The starting design is a helical minibinder of 63 residues that rests its second and third helices against a ribosomal-protein-alanine acetyltransferase from Rhodospirillales. All structures and binding effects described here are computed predictions rather than measurements.

Target sequence: MIELIPAGLVHAELLAGMHRVCFAEPWSANSMAEVLALAGSEGLIAVDGQSLSPAAQPPGPAGLVLWRRIFDEAEILTIAVLPPWRRAGLGARLLGAAMQSAARGGASTMFLEAAADNLPALALYESNGFTRVGLRKGYYGGVDAVTMSCRLDQTSVEA

Starting design: MSYEEVMEELEEMKRILQSPEAEDEEVLDEVRERLKRLFRLPMEPEQLQAFDAVHRMLLALMA

Folding the sequences together gives this model.
């Protein structure tokens, strides 16, 4: 059973470890702690089987999402699902929880960015109501960055 | 907007917020909109710290 728990400063090492599995340029534990300390920042950890012990196979920590709200806007800072837990809707669940929390906090719009060649991520975002609103050419080492946004202001509660 | 341009913008907003002009609600509203525009840009952790400093100053002045 996968549960979503609040991410806090105590989880900085865990988050960095999960990020390292998923990204070529991972954030350090110090960077994770600094991000979580920013005004308006929040995060969730997906935990399978109530275990925070890193594992190559279930059970264990399965995914993360960090976001930030500034006034009436929010942004996904990072989102990841570890390989053993992919293809089971966990990414959409993490994204939806972040959107719901941001909306409850007063955000009317959420932004995010993805590499133009990250087709699974782009598909995930588009299926969750995000539309493309910008492009930064060559941002990811020669790969364009696509900026996307989604309106949040409806009572869009996961249920 | 370049990396350096983001940092210059944040420094300018910080100067405005530390000046007597910060008593004017229209000035604070203008800084708020400038900060929101930067928020829409991807930022590295170091830029996020500079952004956070300006954000906290603005929140304190608007309270």
């Amino acid at each position: 059973m996968i549960e979503l728990i609040p991410a806090g400063l105590v989880h900085a090492e865990l988050l960095a470890g999960m990020h390292r599995v998923c990204f070529a340029e991972p954030w350090s534990a110090n960077s994770m702690a600094e991000v979580l300390a920013l005004a308006g920042s929040e995060g969730l950890i997906a935990v399978d089987g109530q275990s925070l012990s890193p594992a190559a196979q279930p059970p264990g920590p399965a995914g993360l999402v960090l976001w930030r709200r500034i006034f009436d806007e929010a942004e996904i800072l990072t989102i990841a699902v570890l390989p053993p837990w992919r293809r089971a809707g966990l990414g959409a669940r993490l994204l939806g929880a972040a959107m719901q929390s941001a909306a409850r906090g007063g955000a009317s719009t959420m932004f995010l960015e993805a590499a133009a060649d990250n087709l699974p991520a782009l598909a995930l975002y588009e299926s969750n109501g995000f539309t493309r609103v910008g492009l930064r050419k060559g941002y990811y080492g020669g790969v364009d960055a696509v900026t996307m946004s989604c309106r949040l202001d409806q009572t869009s509660v996961e249920a | 907007m370049s990396y350096e341009e983001v940092m210059e913008e944040l420094e300018e907003m910080k100067r405005i917020l530390q000046s007597p002009e910060a008593e004017d609600e229209e000035v604070l509203d203008e800084v708020r909109e400038r900060l929101k525009r930067l928020f829409r840009l991807p930022m590295e952790p170091e830029q996020l710290q500079a952004f956070d400093a300006v954000h906290r100053m603005l929140l304190a002045l608007m309270a």

On binder helix 2, Lys36 and Arg40 form salt bridges with target Asp72 and Glu73, while Phe39 lies across the target's strands. Helix 3 covers target Leu38, Ala39 and Ile70, and both helices touch target Phe71. Every mutation is in the binder, and each variant is built on the running best, initially this design.

Is predicted binding preserved, improved, or reduced following His55 to Trp and Arg56 to Ile? Greatly reduced. His55 sits against target Ala39, Ile70 and Phe71, and Arg56 hydrogen-bonds to the backbone of target Ala37. The variant cannot be placed reliably, but isoleucine's side chain cannot make that bond, and tryptophan may be too bulky.

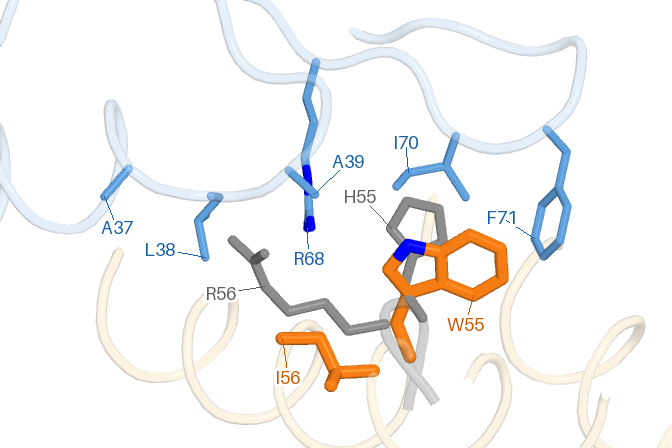
His55 to Trp and Arg56 to Ile near target Ala37, Ala39 and Phe71, with old side chains gray, new ones orange and target residues blue. Dashes in these pictures mark polar contacts in a single prediction; some don't hold up in repeat predictions, and the text doesn't count them.

Would the variant with Arg32 to His and Phe51 to Leu be a stronger or a weaker candidate? Much weaker, by prediction. Arg32 leans on target Phe71, and Phe51 on target Arg68 and Ile70. The smaller replacements may cover these residues poorly, though their own contacts are uncertain.

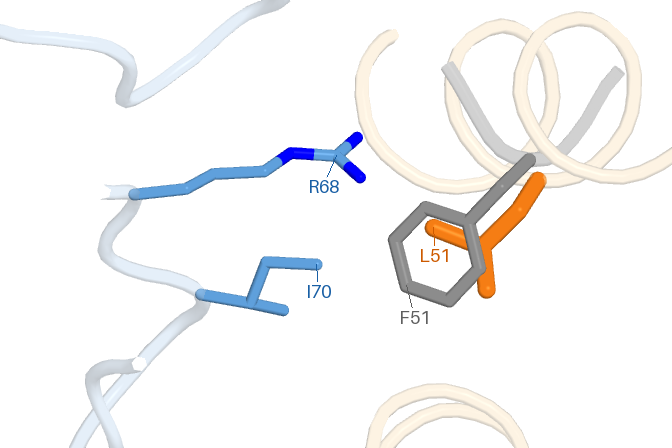
Phe51 to Leu beside target Arg68 and Ile70.

After Arg32 to Met and Asp52 to Phe, how well is this binder expected to bind? Far less well than before. Asp52 touches target Leu38, hydrogen-bonds to the target's Ala39 backbone and pairs with its Arg68. No dependable arrangement emerges, perhaps because phenylalanine offers neither polar interaction, although Met32 may share the blame.

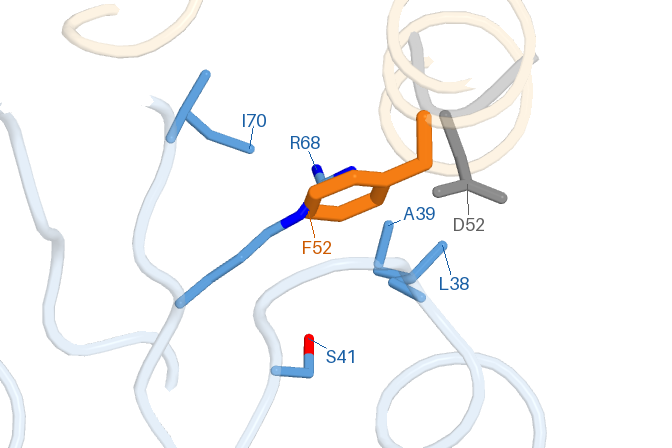
Asp52 to Phe, overlaid on the earlier design's pose, near target Leu38, Ala39 and Arg68.

Do Arg32 to Pro and Asp52 to Asn preserve, improve, or reduce modelled binding? They reduce it sharply, leaving the binder's position unclear. Proline may distort helix 2 where it meets target Phe71. Asparagine keeps aspartate's shape but is neutral and generally a weaker hydrogen-bond acceptor.

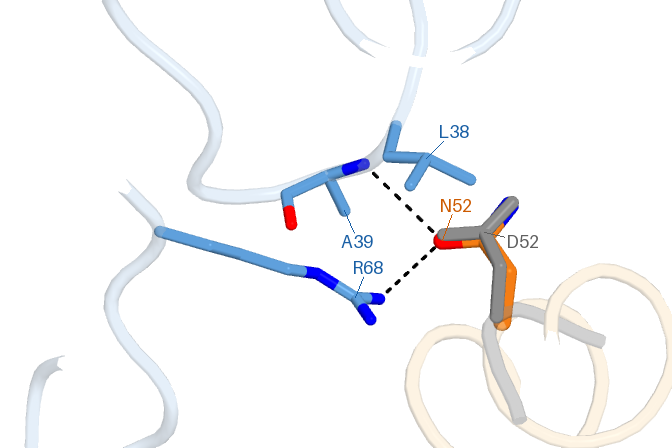
Asp52 to Asn beside target Leu38, Ala39 and Arg68.

Would Lys36 to Gln with Asp52 to Lys make a stronger or a weaker candidate? Far weaker, the prediction suggests. Glutamine lacks the charge that pairs Lys36 with target Asp72, and Lys52 would bring a positive charge near target Arg68. Either could explain why the variant finds no convincing fit.

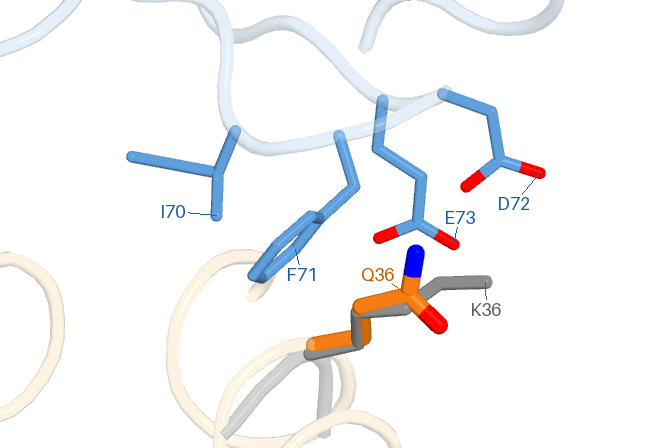
Lys36 to Gln, overlaid on the earlier design's pose, near target Phe71, Asp72 and Glu73.

After Phe39 to Leu and Asp52 to Ser, how well does this binder bind? Less well, according to the prediction. Phe39 spans target Arg68, Ile70 and Glu73 through Glu75. The new contacts are unresolved, but leucine loses the flat ring, and serine may fall short of the target's Ala39 backbone.

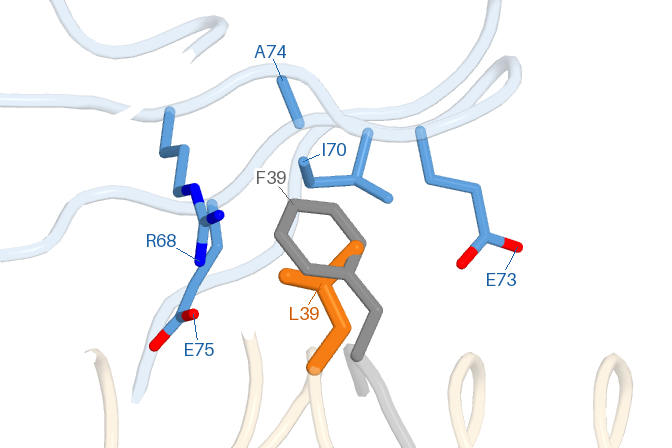
Phe39 to Leu against target Arg68, Ile70 and Glu73 through Glu75.

Is computed binding preserved, improved, or reduced following Lys36 to Ala and Arg40 to Asn? Heavily reduced, with no trustworthy placement. These mutations remove the positive partners of target Asp72 and Glu73, suggesting that this acidic patch needs complementary charge.

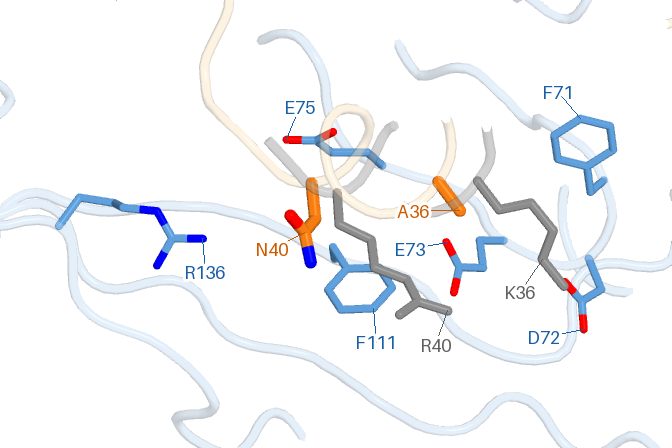
Lys36 to Ala and Arg40 to Asn near target Asp72, Glu73 and Phe111.

Would the variant with Gln49 to Phe and Leu58 to Phe be stronger or weaker? Weaker, as modelled. Gln49 only grazes target Glu34 and Leu38, while Leu58 rests on target Phe71. The larger rings may fit badly, but the complex is too uncertain to show a cause.

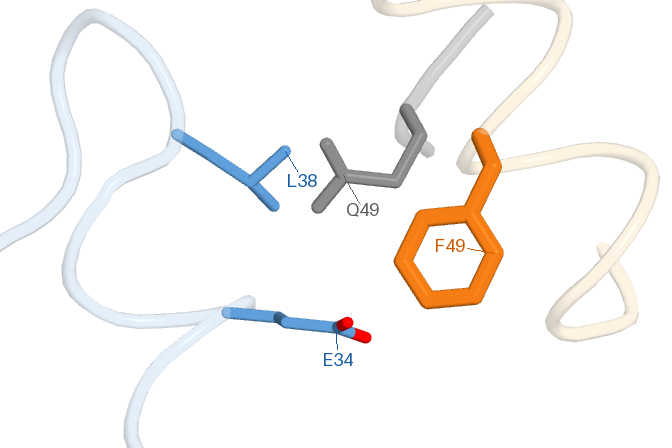
Gln49 to Phe beside target Glu34 and Leu38.

After Gln49 to Met and Asp52 to Lys, how well is the binder predicted to bind? Much less well, and without a settled position. Gln49 has little contact to lose, so suspicion falls again on lysine beside target Arg68, although neither mutation is tested alone.

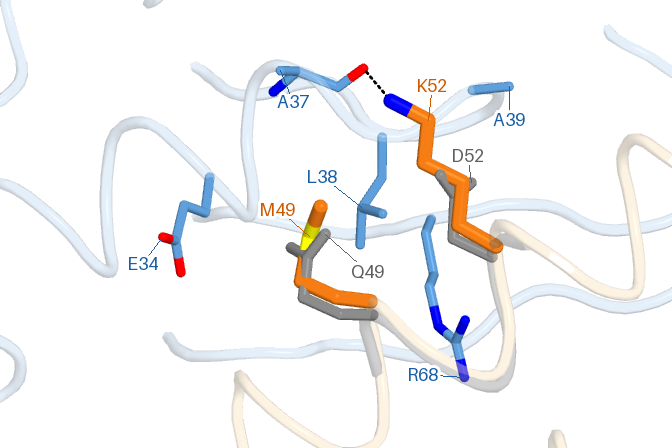
Gln49 to Met and Asp52 to Lys near target Glu34, Leu38 and Arg68.

Is predicted binding preserved, improved, or reduced following Phe39 to His and Asp52 to Met? Reduced. Histidine keeps a ring for the target's strands, whereas methionine is a poor substitute in the hydrogen bond to target Ala39. That loss may matter, though no reliable structure confirms it.

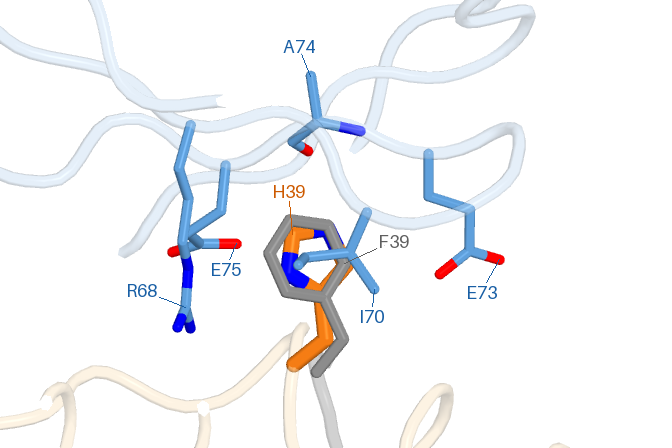
Phe39 to His beside target Arg68, Ile70 and Glu73.

Would Phe39 to His with Met43 to Trp give a stronger or a weaker candidate? Stronger, it seems from the prediction. His39 touches less of the target than phenylalanine does, but keeps contact with target Ile70 and Glu73 and hydrogen-bonds to the latter. In the binder's loop, Met43 has no lasting contact, whereas Trp43 brushes target Tyr139. Elsewhere, binder Met62 gains contact with target Phe71, and Asp52 loses its salt bridge to target Arg68, so that bridge appears dispensable.

A polar ring plausibly suits this partly acidic surface, but the two mutations share the credit. The previous setback with His39 could reflect either Met52 or the absence of Trp43. This variant becomes the running best, carrying both mutations forward.

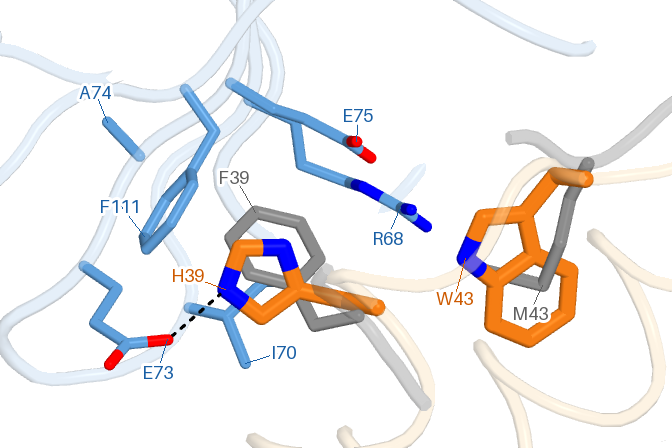
Phe39 to His and Met43 to Trp with target Ile70, Glu73, Glu75 and Phe111.

After Arg32 to Glu and Pro45 to Leu, how well is this binder expected to bind? Far less well than the running best, with no clear docking position. Pro45 has no steady contact to give up, while Arg32 lies against target Phe71. Glutamate there may pack poorly or be repelled by the target's acidic Asp72 and Glu73.

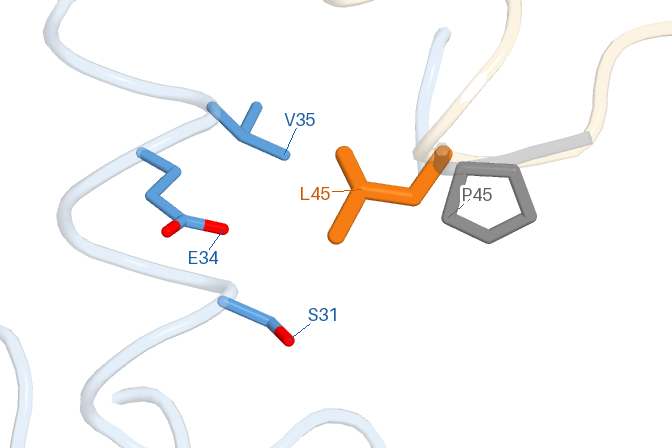
Pro45 to Leu near target Ser31, Glu34 and Val35.

Do His39 to Asn and Arg56 to Tyr preserve, improve, or reduce computed binding? They reduce it greatly. Asparagine lacks the ring that covers target Ile70 and Glu73, and tyrosine may not reproduce arginine's bond to the target's Ala37 backbone. Both are inferences, since the variant's placement is doubtful.

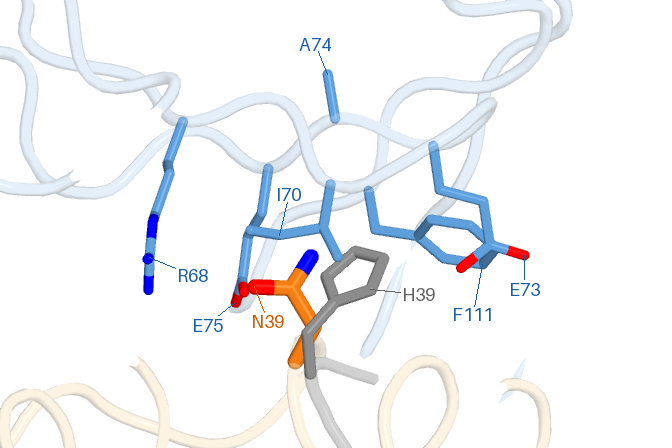
His39 to Asn beside target Ile70, Glu73 and Phe111.

Would the variant with Trp43 to Asn and Phe51 to Asn be a stronger or a weaker candidate? Much weaker, by prediction, and it has no well-defined fit. Small polar groups replace the rings next to target Tyr139, Arg68 and Ile70. Lost packing is a likely reason, consistent with the earlier variant containing Leu51.

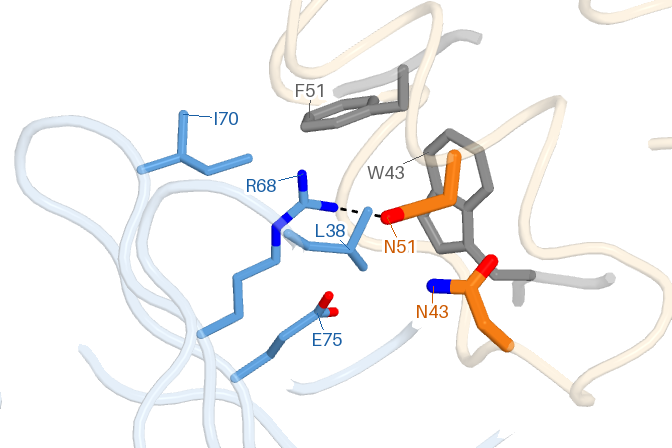
Trp43 to Asn and Phe51 to Asn with target Leu38, Arg68, Ile70 and Glu75.

After Leu41 to Gln and Pro45 to Leu, how well does this binder bind? Far better than before, the prediction indicates. Neither original residue contacts the target consistently. Gln41 now skims target Glu113, and Leu45 settles against target Trp27 and Ser31. Binder His39 also reaches target Phe111, while Trp43 gains a hydrogen bond to target Glu75 and packing against target Leu77.

Leucine's nonpolar side chain suits a tryptophan neighbor, and the pair may let the binder's loop sit more closely. Neither mutation is isolated, but Leu45 is evidently tolerated here, which points to Glu32 as the earlier problem. Both mutations join the running best.

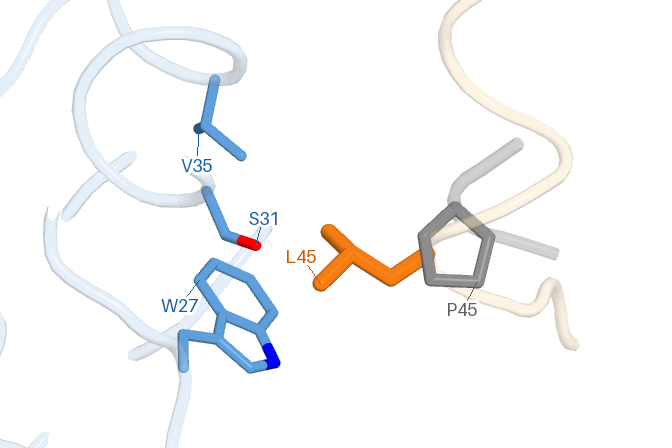
Pro45 to Leu near target Trp27, Ser31 and Val35.

Is modelled binding preserved, improved, or reduced following Pro20 to Gly and Pro42 to Glu? Sharply reduced. Pro42 nestles against target Glu113, Arg136 and Tyr139. Glu42 keeps the Tyr139 contact and hydrogen-bonds to target Tyr140, but puts its negative charge close to Glu113. Binder His39 loses target Phe111, and Trp43 loses both its packing on target Trp27 and its bond to target Glu75.

Repulsion and a shifted loop may outweigh the new hydrogen bonds, including one from binder Gln49 to target Glu34. Position 20 has no steady contact either way, though glycine could loosen the fold.

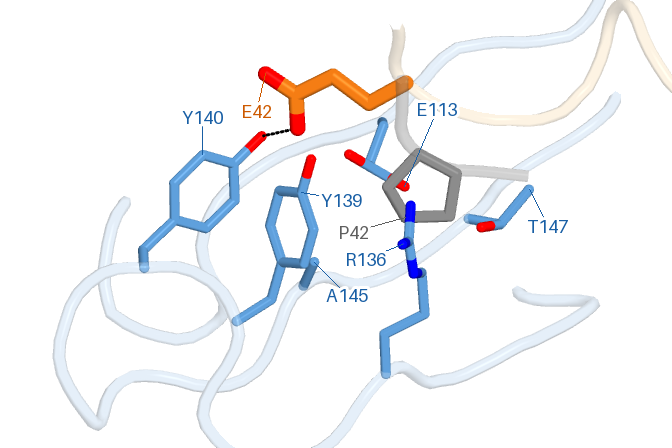
Pro42 to Glu among target Glu113, Arg136, Tyr139 and Tyr140.

The best design overall carries Phe39 to His, Leu41 to Gln, Met43 to Trp and Pro45 to Leu. It is predicted to bind far better than the start, with a confidently modelled interface.

Final design: MSYEEVMEELEEMKRILQSPEAEDEEVLDEVRERLKRLHRQPWELEQLQAFDAVHRMLLALMA

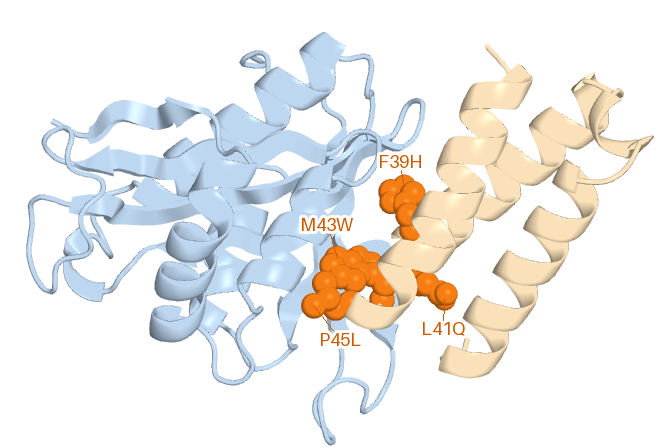
The final complex, with the target pale blue, the binder pale orange and side chains that differ from the start as orange spheres.

The predictions favor a binder that meets target Asp72 and Glu73 with positive side chains at 36 and 40, and surrounds target Phe71 with Arg32, His55, Leu58, Leu59 and Met62. They also favor an aromatic ring at 51 over target Ile70, with Asp52 and Arg56 bonding to the target's backbone. The gains come with a hydrogen-bonding ring at 39, tryptophan at 43 and a nonpolar leucine at 45, accompanied by Gln41, extending the interface toward target Trp27 and Leu77.

Because mutations come in pairs, each single-position preference remains an inference. Within that limit, the predictions argue against replacing Arg32 or Asp52, shrinking the interface rings, adding bulky aromatics along helix 3, and placing like charges together, as with glutamate at 42 or lysine at 52.